Biochemist: The target is the bacterial plasmid stabilization system protein ParE: MAYNVRIMEKAEQDLSEIVTYFTDKLCNPKAAESLLEEFLEEKNNISDNPYMYPLSNDSVLQSEGYHRFLFKKNYIALYLIDDNEKEVYIMRIFYAKRDYANLI

The starting minibinder is: QDRVYTSDELFEIIVSVLRRGLNVAASGFREFARDARAILRELKANKTVSKPMKQFMSNVERAFGLDKPDQ

Here is the predicted structure of the unmutated complex.
């Protein structure tokens, strides 16, 4: 049974900022399109099995139950699982080399 | 009454606009631009679409010059 994956408003903002970076600064809308396609594919994967990806490597985020997946090599999506409601909440999306634990 | 879109529906529309815009030949750009402006304008006017998603749509418009006057 698939989980309902919800993309939270702050994660929507994170994606918007990433797209702006690719389209405006890098002048590369093809990479932006590819990034969105990979994100959506991974979202569908965690809908089928939200436990397929590990908890975050950050000790605080891990203790709070955050799982993570990588997409487009350098981006991490952080998500929480609600087994009772069969929902997954994608909370934030960051560039992987950033210290994102303080930005949540 | 504003239609309620799921996040999946909104992202699929955005991907469709990006893919079409990247693949359209010069001779088809005017039709692409008209269609993309129409759907993105409708979604940005929809009160149930979040502000971050509206900003996302504005970024896509800028990528193809759709935020400029038709002049």
């Amino acid at each position: 049974m698939a989980y309902n994956v919800r993309i939270m408003e702050k994660a929507e903002q994170d994606l918007s900022e990433i797209v702006t970076y690719f389209t405006d600064k890098l002048c590369n809308p093809k990479a932006a399109e590819s990034l969105l396609e990979e994100f959506l594919e991974e979202k569908n994967n965690i809908s089928d099995n939200p436990y397929m990806y590990p908890l975050s490597n950050d000790s605080v985020l891990q203790s709070e139950g955050y799982h993570r997946f990588l997409f487009k090599k350098n981006y991490i999506a952080l998500y929480l699982i609600d087994d009772n409601e069969k929902e997954v909440y994608i909370m934030r999306i960051f560039y992987a080399k950033r210290d994102y634990a303080n930005l949540i | 009454q504003d239609r309620v879109y799921t996040s999946d529906e909104l992202f699929e529309i955005i991907v469709s606009v990006l893919r079409r815009g990247l693949n359209v030949a010069a001779s088809g750009f005017r039709e692409f631009a008209r269609d993309a402006r129409a759907i993105l304008r409708e979604l940005k006017a929809n009160k149930t679409v979040s502000k971050p998603m509206k900003q996302f749509m504005s970024n896509v418009e800028r990528a193809f010059g759709l935020d400029k006057p038709d002049q």

Structural biologist: All structures and binding outcomes here are predicted, not measured.

Biochemist: Would you expect p.Asn59Ala to loosen the binder's hold?

Structural biologist: No, the predicted hold tightens greatly, and this variant becomes the template. In the binder's third helix, Asn59 hydrogen-bonds to target Ser16 and Thr20; alanine keeps only the packing against Thr20. Binder Gln55 gains a hydrogen bond to target Gln13, while binder Ser7 leaves target Ile7. Perhaps the helix settles better without asparagine's bonding geometry.

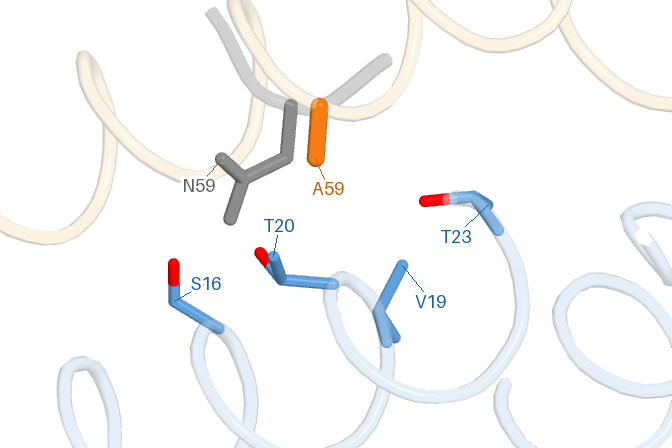
p.Asn59Ala, old side chain gray and new orange, with target Ser16, Val19, Thr20 and Thr23 in blue. Throughout, dashed lines are the polar contacts of just the one model drawn; the description keeps to bonds found in a majority of the models.

Biochemist: Up, down, or flat: binding after p.Ala59His?

Structural biologist: About flat in the prediction, so alanine stays. Histidine still rests on target Thr20 and also reaches Asp24, while binder Asp8 trades its salt bridge to target Lys43 for packing. Position 59 apparently need not be tiny.

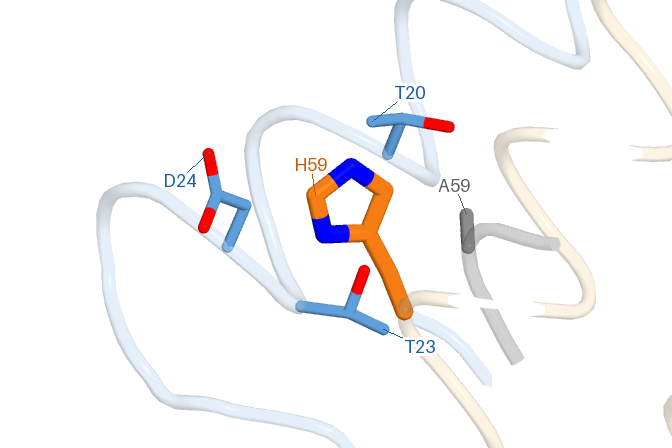
p.Ala59His with target Thr20, Thr23 and Asp24.

Biochemist: Explain what p.Glu12Met/p.Ala59Tyr does to binding.

Structural biologist: It severely impairs predicted binding, and neither change is kept. In the binder's first helix, Met12 meets target Leu40, where glutamate has no steady contact. Tyrosine lies against target Thr20 and Asp24. However, binder Pro52 loses target Glu9 and Glu12, and binder Gln55 loses its hydrogen bond. This round cannot separate the two changes.

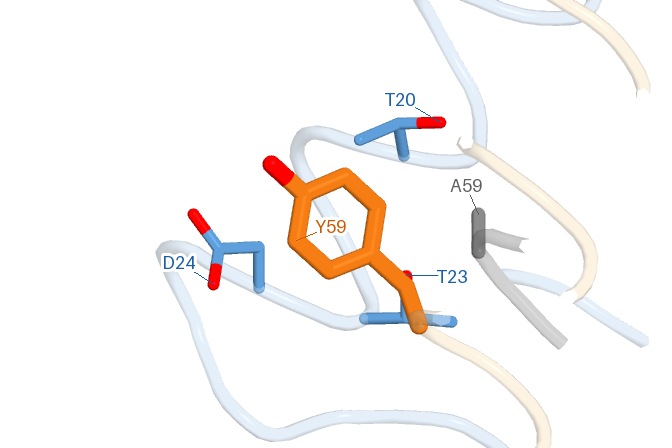
p.Ala59Tyr with target Thr20, Thr23 and Asp24.

Biochemist: What verdict would you give p.Arg19Tyr?

Structural biologist: Unfavourable; computed binding falls sharply. Arg19, in the binder's first helix, forms salt bridges with target Glu33 and Glu37. Uncharged tyrosine only grazes them, probably leaving that acidic patch without a partner.

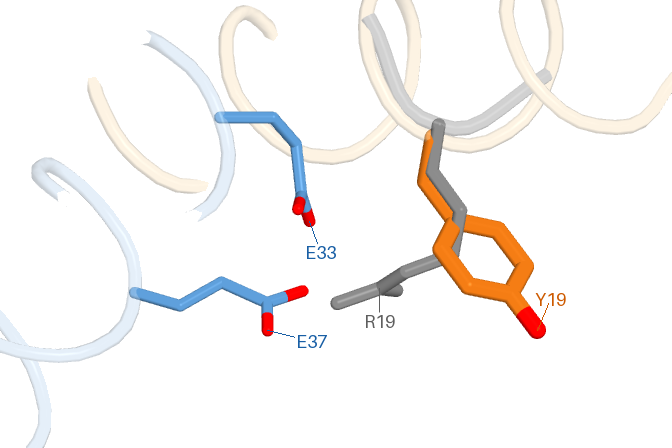
p.Arg19Tyr with target Glu33 and Glu37.

Biochemist: Suppose p.Leu22Phe were introduced. What would happen?

Structural biologist: Binding is expected to weaken greatly. Binder Leu22 nestles against target Pro29, Lys30 and Glu33. A rigid aromatic ring may not fit there, but the variant has no reliable placement to confirm that.

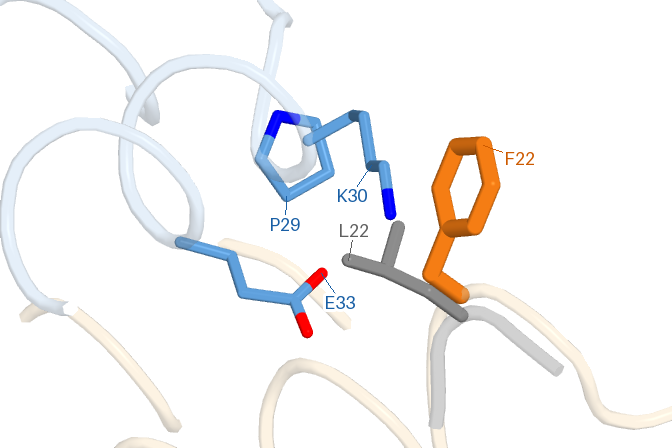
p.Leu22Phe with target Pro29, Lys30 and Glu33.

Biochemist: True or false: compared with the template, p.Gln55Asn changes binding very little.

Structural biologist: True, as modelled, and glutamine stays. Asparagine, one carbon shorter, loses the hydrogen bond to target Gln13 and merely brushes that residue and Ser16. The bond seems to contribute little.

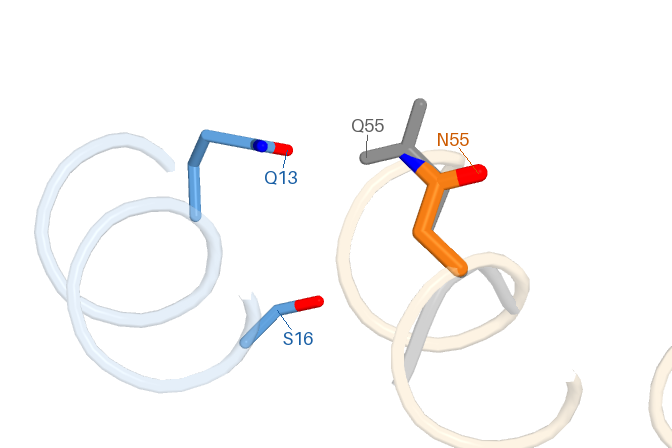
p.Gln55Asn with target Gln13 and Ser16.

Biochemist: Would you expect p.Phe56Trp to loosen the hold?

Structural biologist: Yes, the predicted hold loosens drastically. From the binder's third helix, Phe56 presses against target Leu15, Ser16, Val19 and Leu36, with a backbone hydrogen bond to Ser16. Tryptophan may be too bulky for this largely hydrophobic patch, though its own contacts are uncertain.

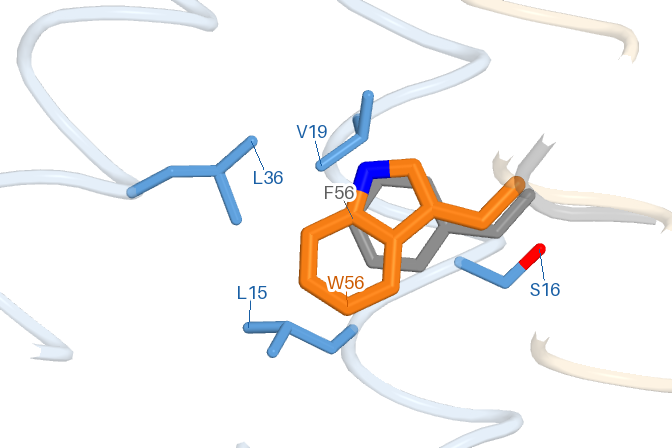
p.Phe56Trp with target Leu15, Ser16, Val19 and Leu36.

Biochemist: Up, down, or flat after p.Ala59Lys?

Structural biologist: Far down, by the prediction. Alanine sits against target Thr20, whereas the lysine variant cannot be placed with confidence. Since histidine is tolerated, added bulk alone is a poor explanation, and the cause remains open.

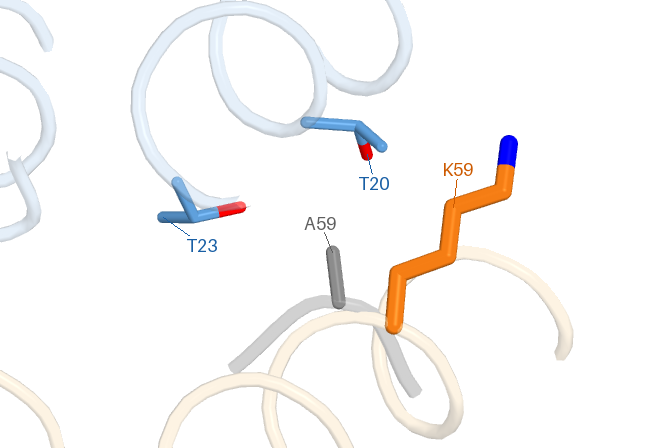
p.Ala59Lys with target Thr20 and Thr23.

Biochemist: Explain what p.Arg19Leu does.

Structural biologist: It greatly impairs computed binding, so arginine stays. No dependable arrangement emerges, but leucine's side chain offers neither charge nor hydrogen bonds to replace the salt bridges with target Glu33 and Glu37, which plausibly explains the loss.

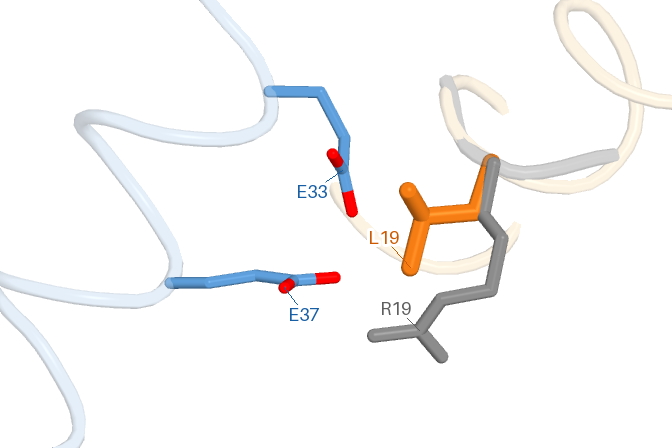
p.Arg19Leu laid onto the template's pose, with target Glu33 and Glu37.

Biochemist: What is your verdict on p.Asp8Ser/p.Phe11Leu?

Structural biologist: Favourable; predicted binding goes up, and both first-helix changes enter the template. Serine replaces aspartate's salt bridge to target Lys43 with packing. Leucine keeps phenylalanine's contacts with target Leu15 and Leu40, gives up Ile7 and Leu36, and adds Phe39. Binder Ser7 regains target Ile7. Leucine may fit this hydrophobic surface better, but neither change can take the credit alone.

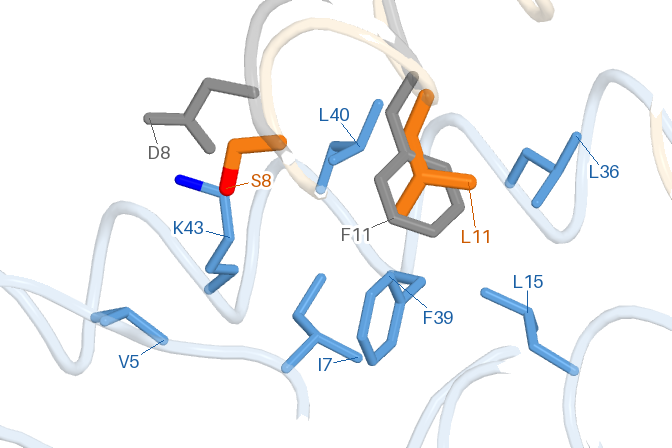
p.Asp8Ser/p.Phe11Leu with target residues including Ile7, Leu15, Leu36, Phe39, Leu40 and Lys43.

Biochemist: Suppose p.Ala63Phe were introduced. How would binding respond?

Structural biologist: It is predicted to weaken, so alanine remains. The ring keeps alanine's contact with target Thr23 and adds Pro29. Meanwhile, binder Leu22 loses target Glu33, and binder Phe56 loses its backbone bond to target Ser16. Accommodating the ring may disturb the fit elsewhere.

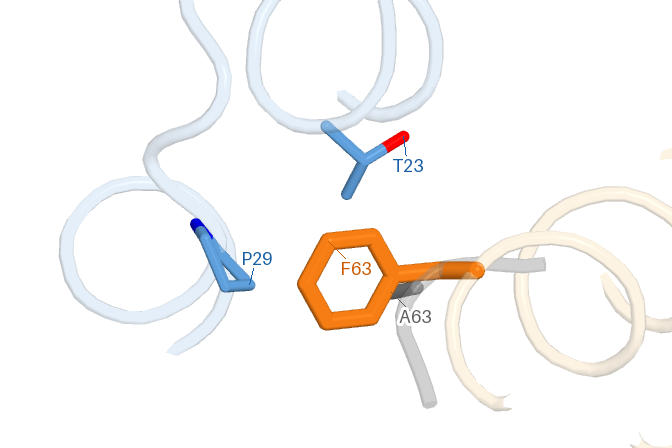
p.Ala63Phe with target Thr23 and Pro29.

Biochemist: True or false: p.Arg19His changes binding very little.

Structural biologist: True in the prediction, and the template keeps arginine. Histidine replaces the salt bridges with a hydrogen bond to target Glu33, and binder Val15 picks up target Glu37. Set beside tyrosine and leucine, this suggests that a polar bond to the patch matters more than a full positive charge.

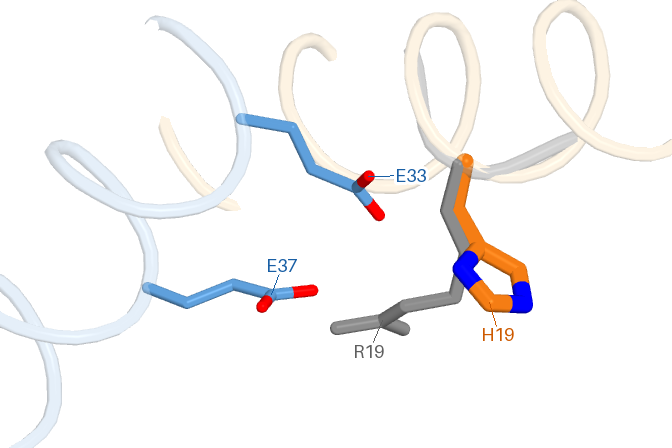
p.Arg19His with target Glu33 and Glu37.

Biochemist: Would you expect p.Phe56Ile to loosen the hold?

Structural biologist: No, the modelled hold tightens, and isoleucine joins the template. It retains packing with target Leu15 and Ser16 but gives up Val19, Leu36 and the backbone bond. Binder Gln55 gains a hydrogen bond to target Ser16, binder Val15 and Ala63 reach target Glu37 and Pro29 respectively, and binder Ala59 leaves target Thr20. A smaller hydrophobic residue may let its neighbours settle better, consistent with the tryptophan result.

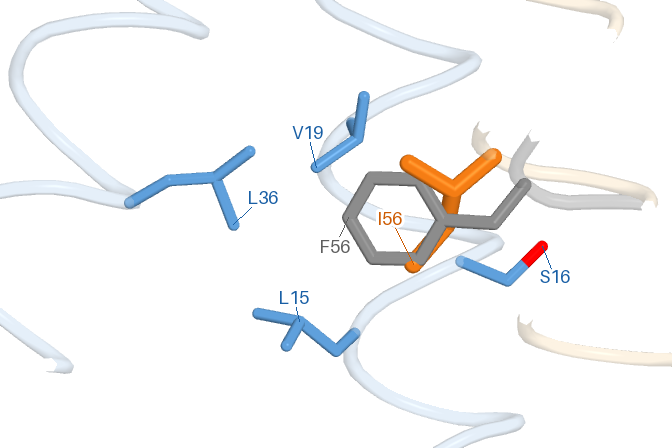
p.Phe56Ile with target Leu15, Ser16, Val19 and Leu36.

Biochemist: Up, down, or flat after p.Glu12Lys in the binder?

Structural biologist: Essentially flat, as computed, so glutamate stays. Either side chain only skims target Leu40, which probably explains why reversing the charge matters so little.

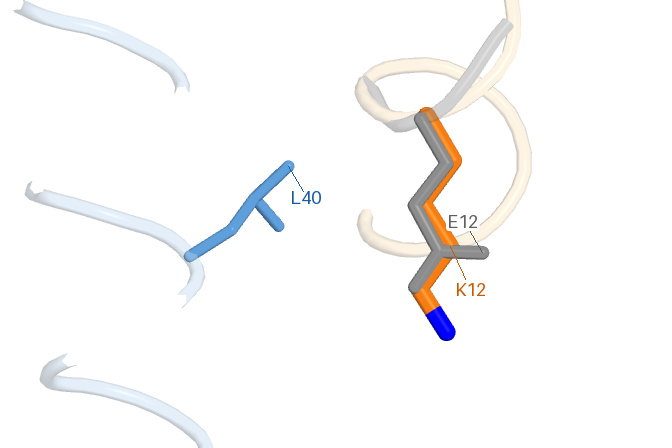
Binder p.Glu12Lys with target Leu40.

Biochemist: Explain what p.Ser50Lys/p.Gln55Thr does.

Structural biologist: It leaves predicted binding about the same, and neither change is adopted. In a binder loop, lysine forfeits Ser50's hydrogen bond to target Glu12. Threonine swaps glutamine's bonds to target Gln13 and Ser16 for packing against Ser16. Binder Ile56 gains target Val19, while binder Pro52 and Ala63 lose target Glu9 and Thr23 respectively. Those hydrogen bonds look dispensable, although opposing effects could cancel.

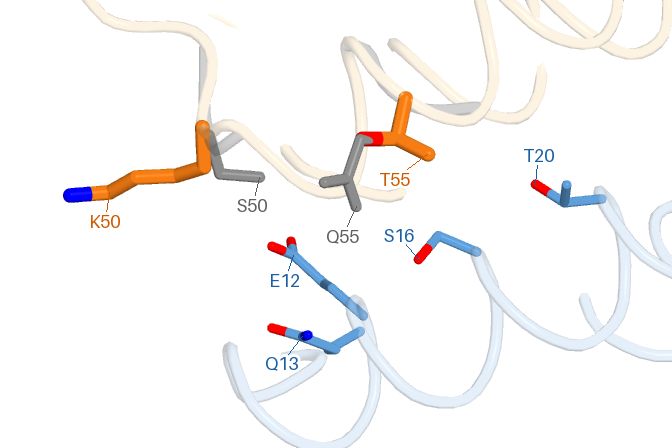
p.Ser50Lys/p.Gln55Thr with target Glu12, Gln13, Ser16 and Thr20.

Biochemist: What verdict would you give p.Pro52Leu?

Structural biologist: Unfavourable; predicted binding drops steeply. Pro52, early in the binder's third helix, fits against target Glu9, Glu12 and Gln13. How the leucine variant sits is unclear. Proline's compact ring, its restraint on the backbone, or both may matter.

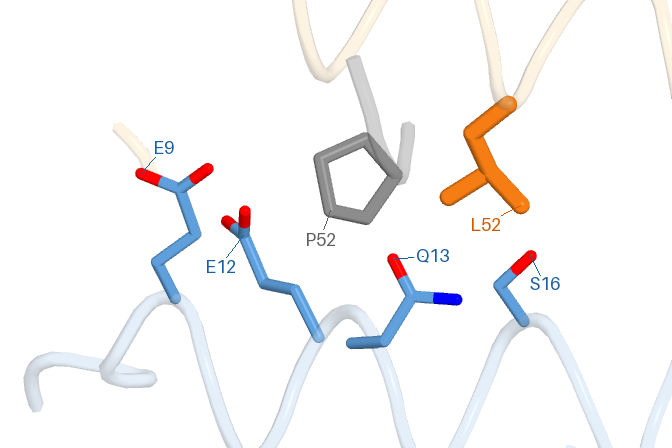
p.Pro52Leu laid onto the template's pose, with target Glu9, Glu12, Gln13 and Ser16.

Biochemist: Suppose p.Met57Ile were introduced. What then?

Structural biologist: Little change in binding is expected, and methionine stays. Neither residue makes steady contact with the target from this third-helix position. Binder Ala63 loses target Thr23, apparently at little cost.

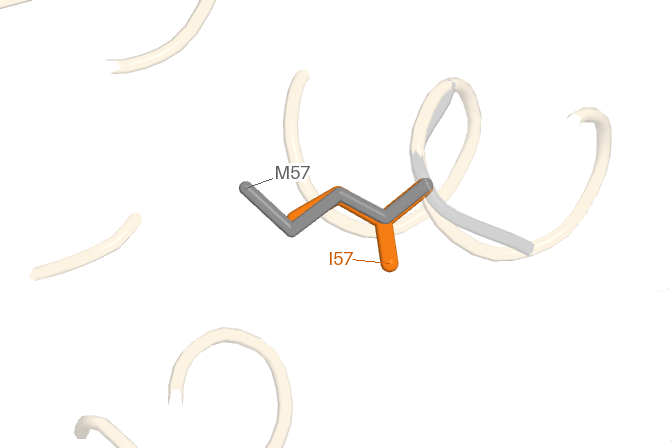
p.Met57Ile, with no target residue close enough to draw.

Biochemist: True or false: p.Arg62Lys changes binding very little.

Structural biologist: True, as predicted, so arginine remains. Binder Arg62 forms a salt bridge with target Asp24, which lysine scarcely reaches. Binder Ala59 regains target Thr20, while binder Ala63 loses target Pro29. The bridge seems optional.

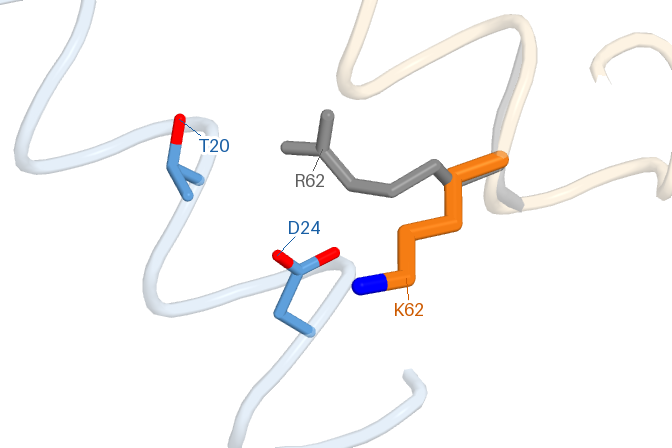
p.Arg62Lys with target Thr20 and Asp24.

Biochemist: Which design comes out best overall?

Structural biologist: The template carrying p.Asp8Ser/p.Phe11Leu/p.Phe56Ile/p.Asn59Ala. It is predicted to bind far better than the start, with a confidently modelled interface. Its sequence is: QDRVYTSSELLEIIVSVLRRGLNVAASGFREFARDARAILRELKANKTVSKPMKQIMSAVERAFGLDKPDQ

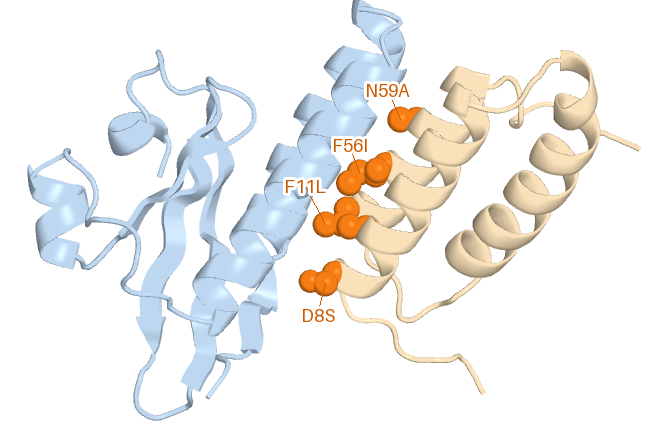
The final complex, target pale blue and binder pale orange, with side chains that differ from the start as orange spheres.

Biochemist: What does this target want from a binder?

Structural biologist: On the binder's first helix, the predictions favour Leu11 against target Leu15, Phe39 and Leu40, paired with binder Ser8 beside target Lys43. They favour arginine or histidine at binder position 19, bonding to the acidic patch around target Glu33, and leucine at 22 against target Pro29, Lys30 and Glu33.

On the third helix, they favour proline at 52 against target Glu9, Glu12 and Gln13, and a medium-sized hydrophobic residue, isoleucine, at 56 against target Leu15 and Ser16. Alanine suits binder positions 59 and 63 near target Thr23, with histidine tolerated at 59. Binder positions 12, 50, 55, 57 and 62 look more forgiving.

In the binder, the predictions argue against leucine or tyrosine at 19, phenylalanine at 22 or 63, leucine at 52, tryptophan at 56, and asparagine or lysine at 59. Overall, they seem to reward a comfortable fit more than added bulk or extra hydrogen bonds.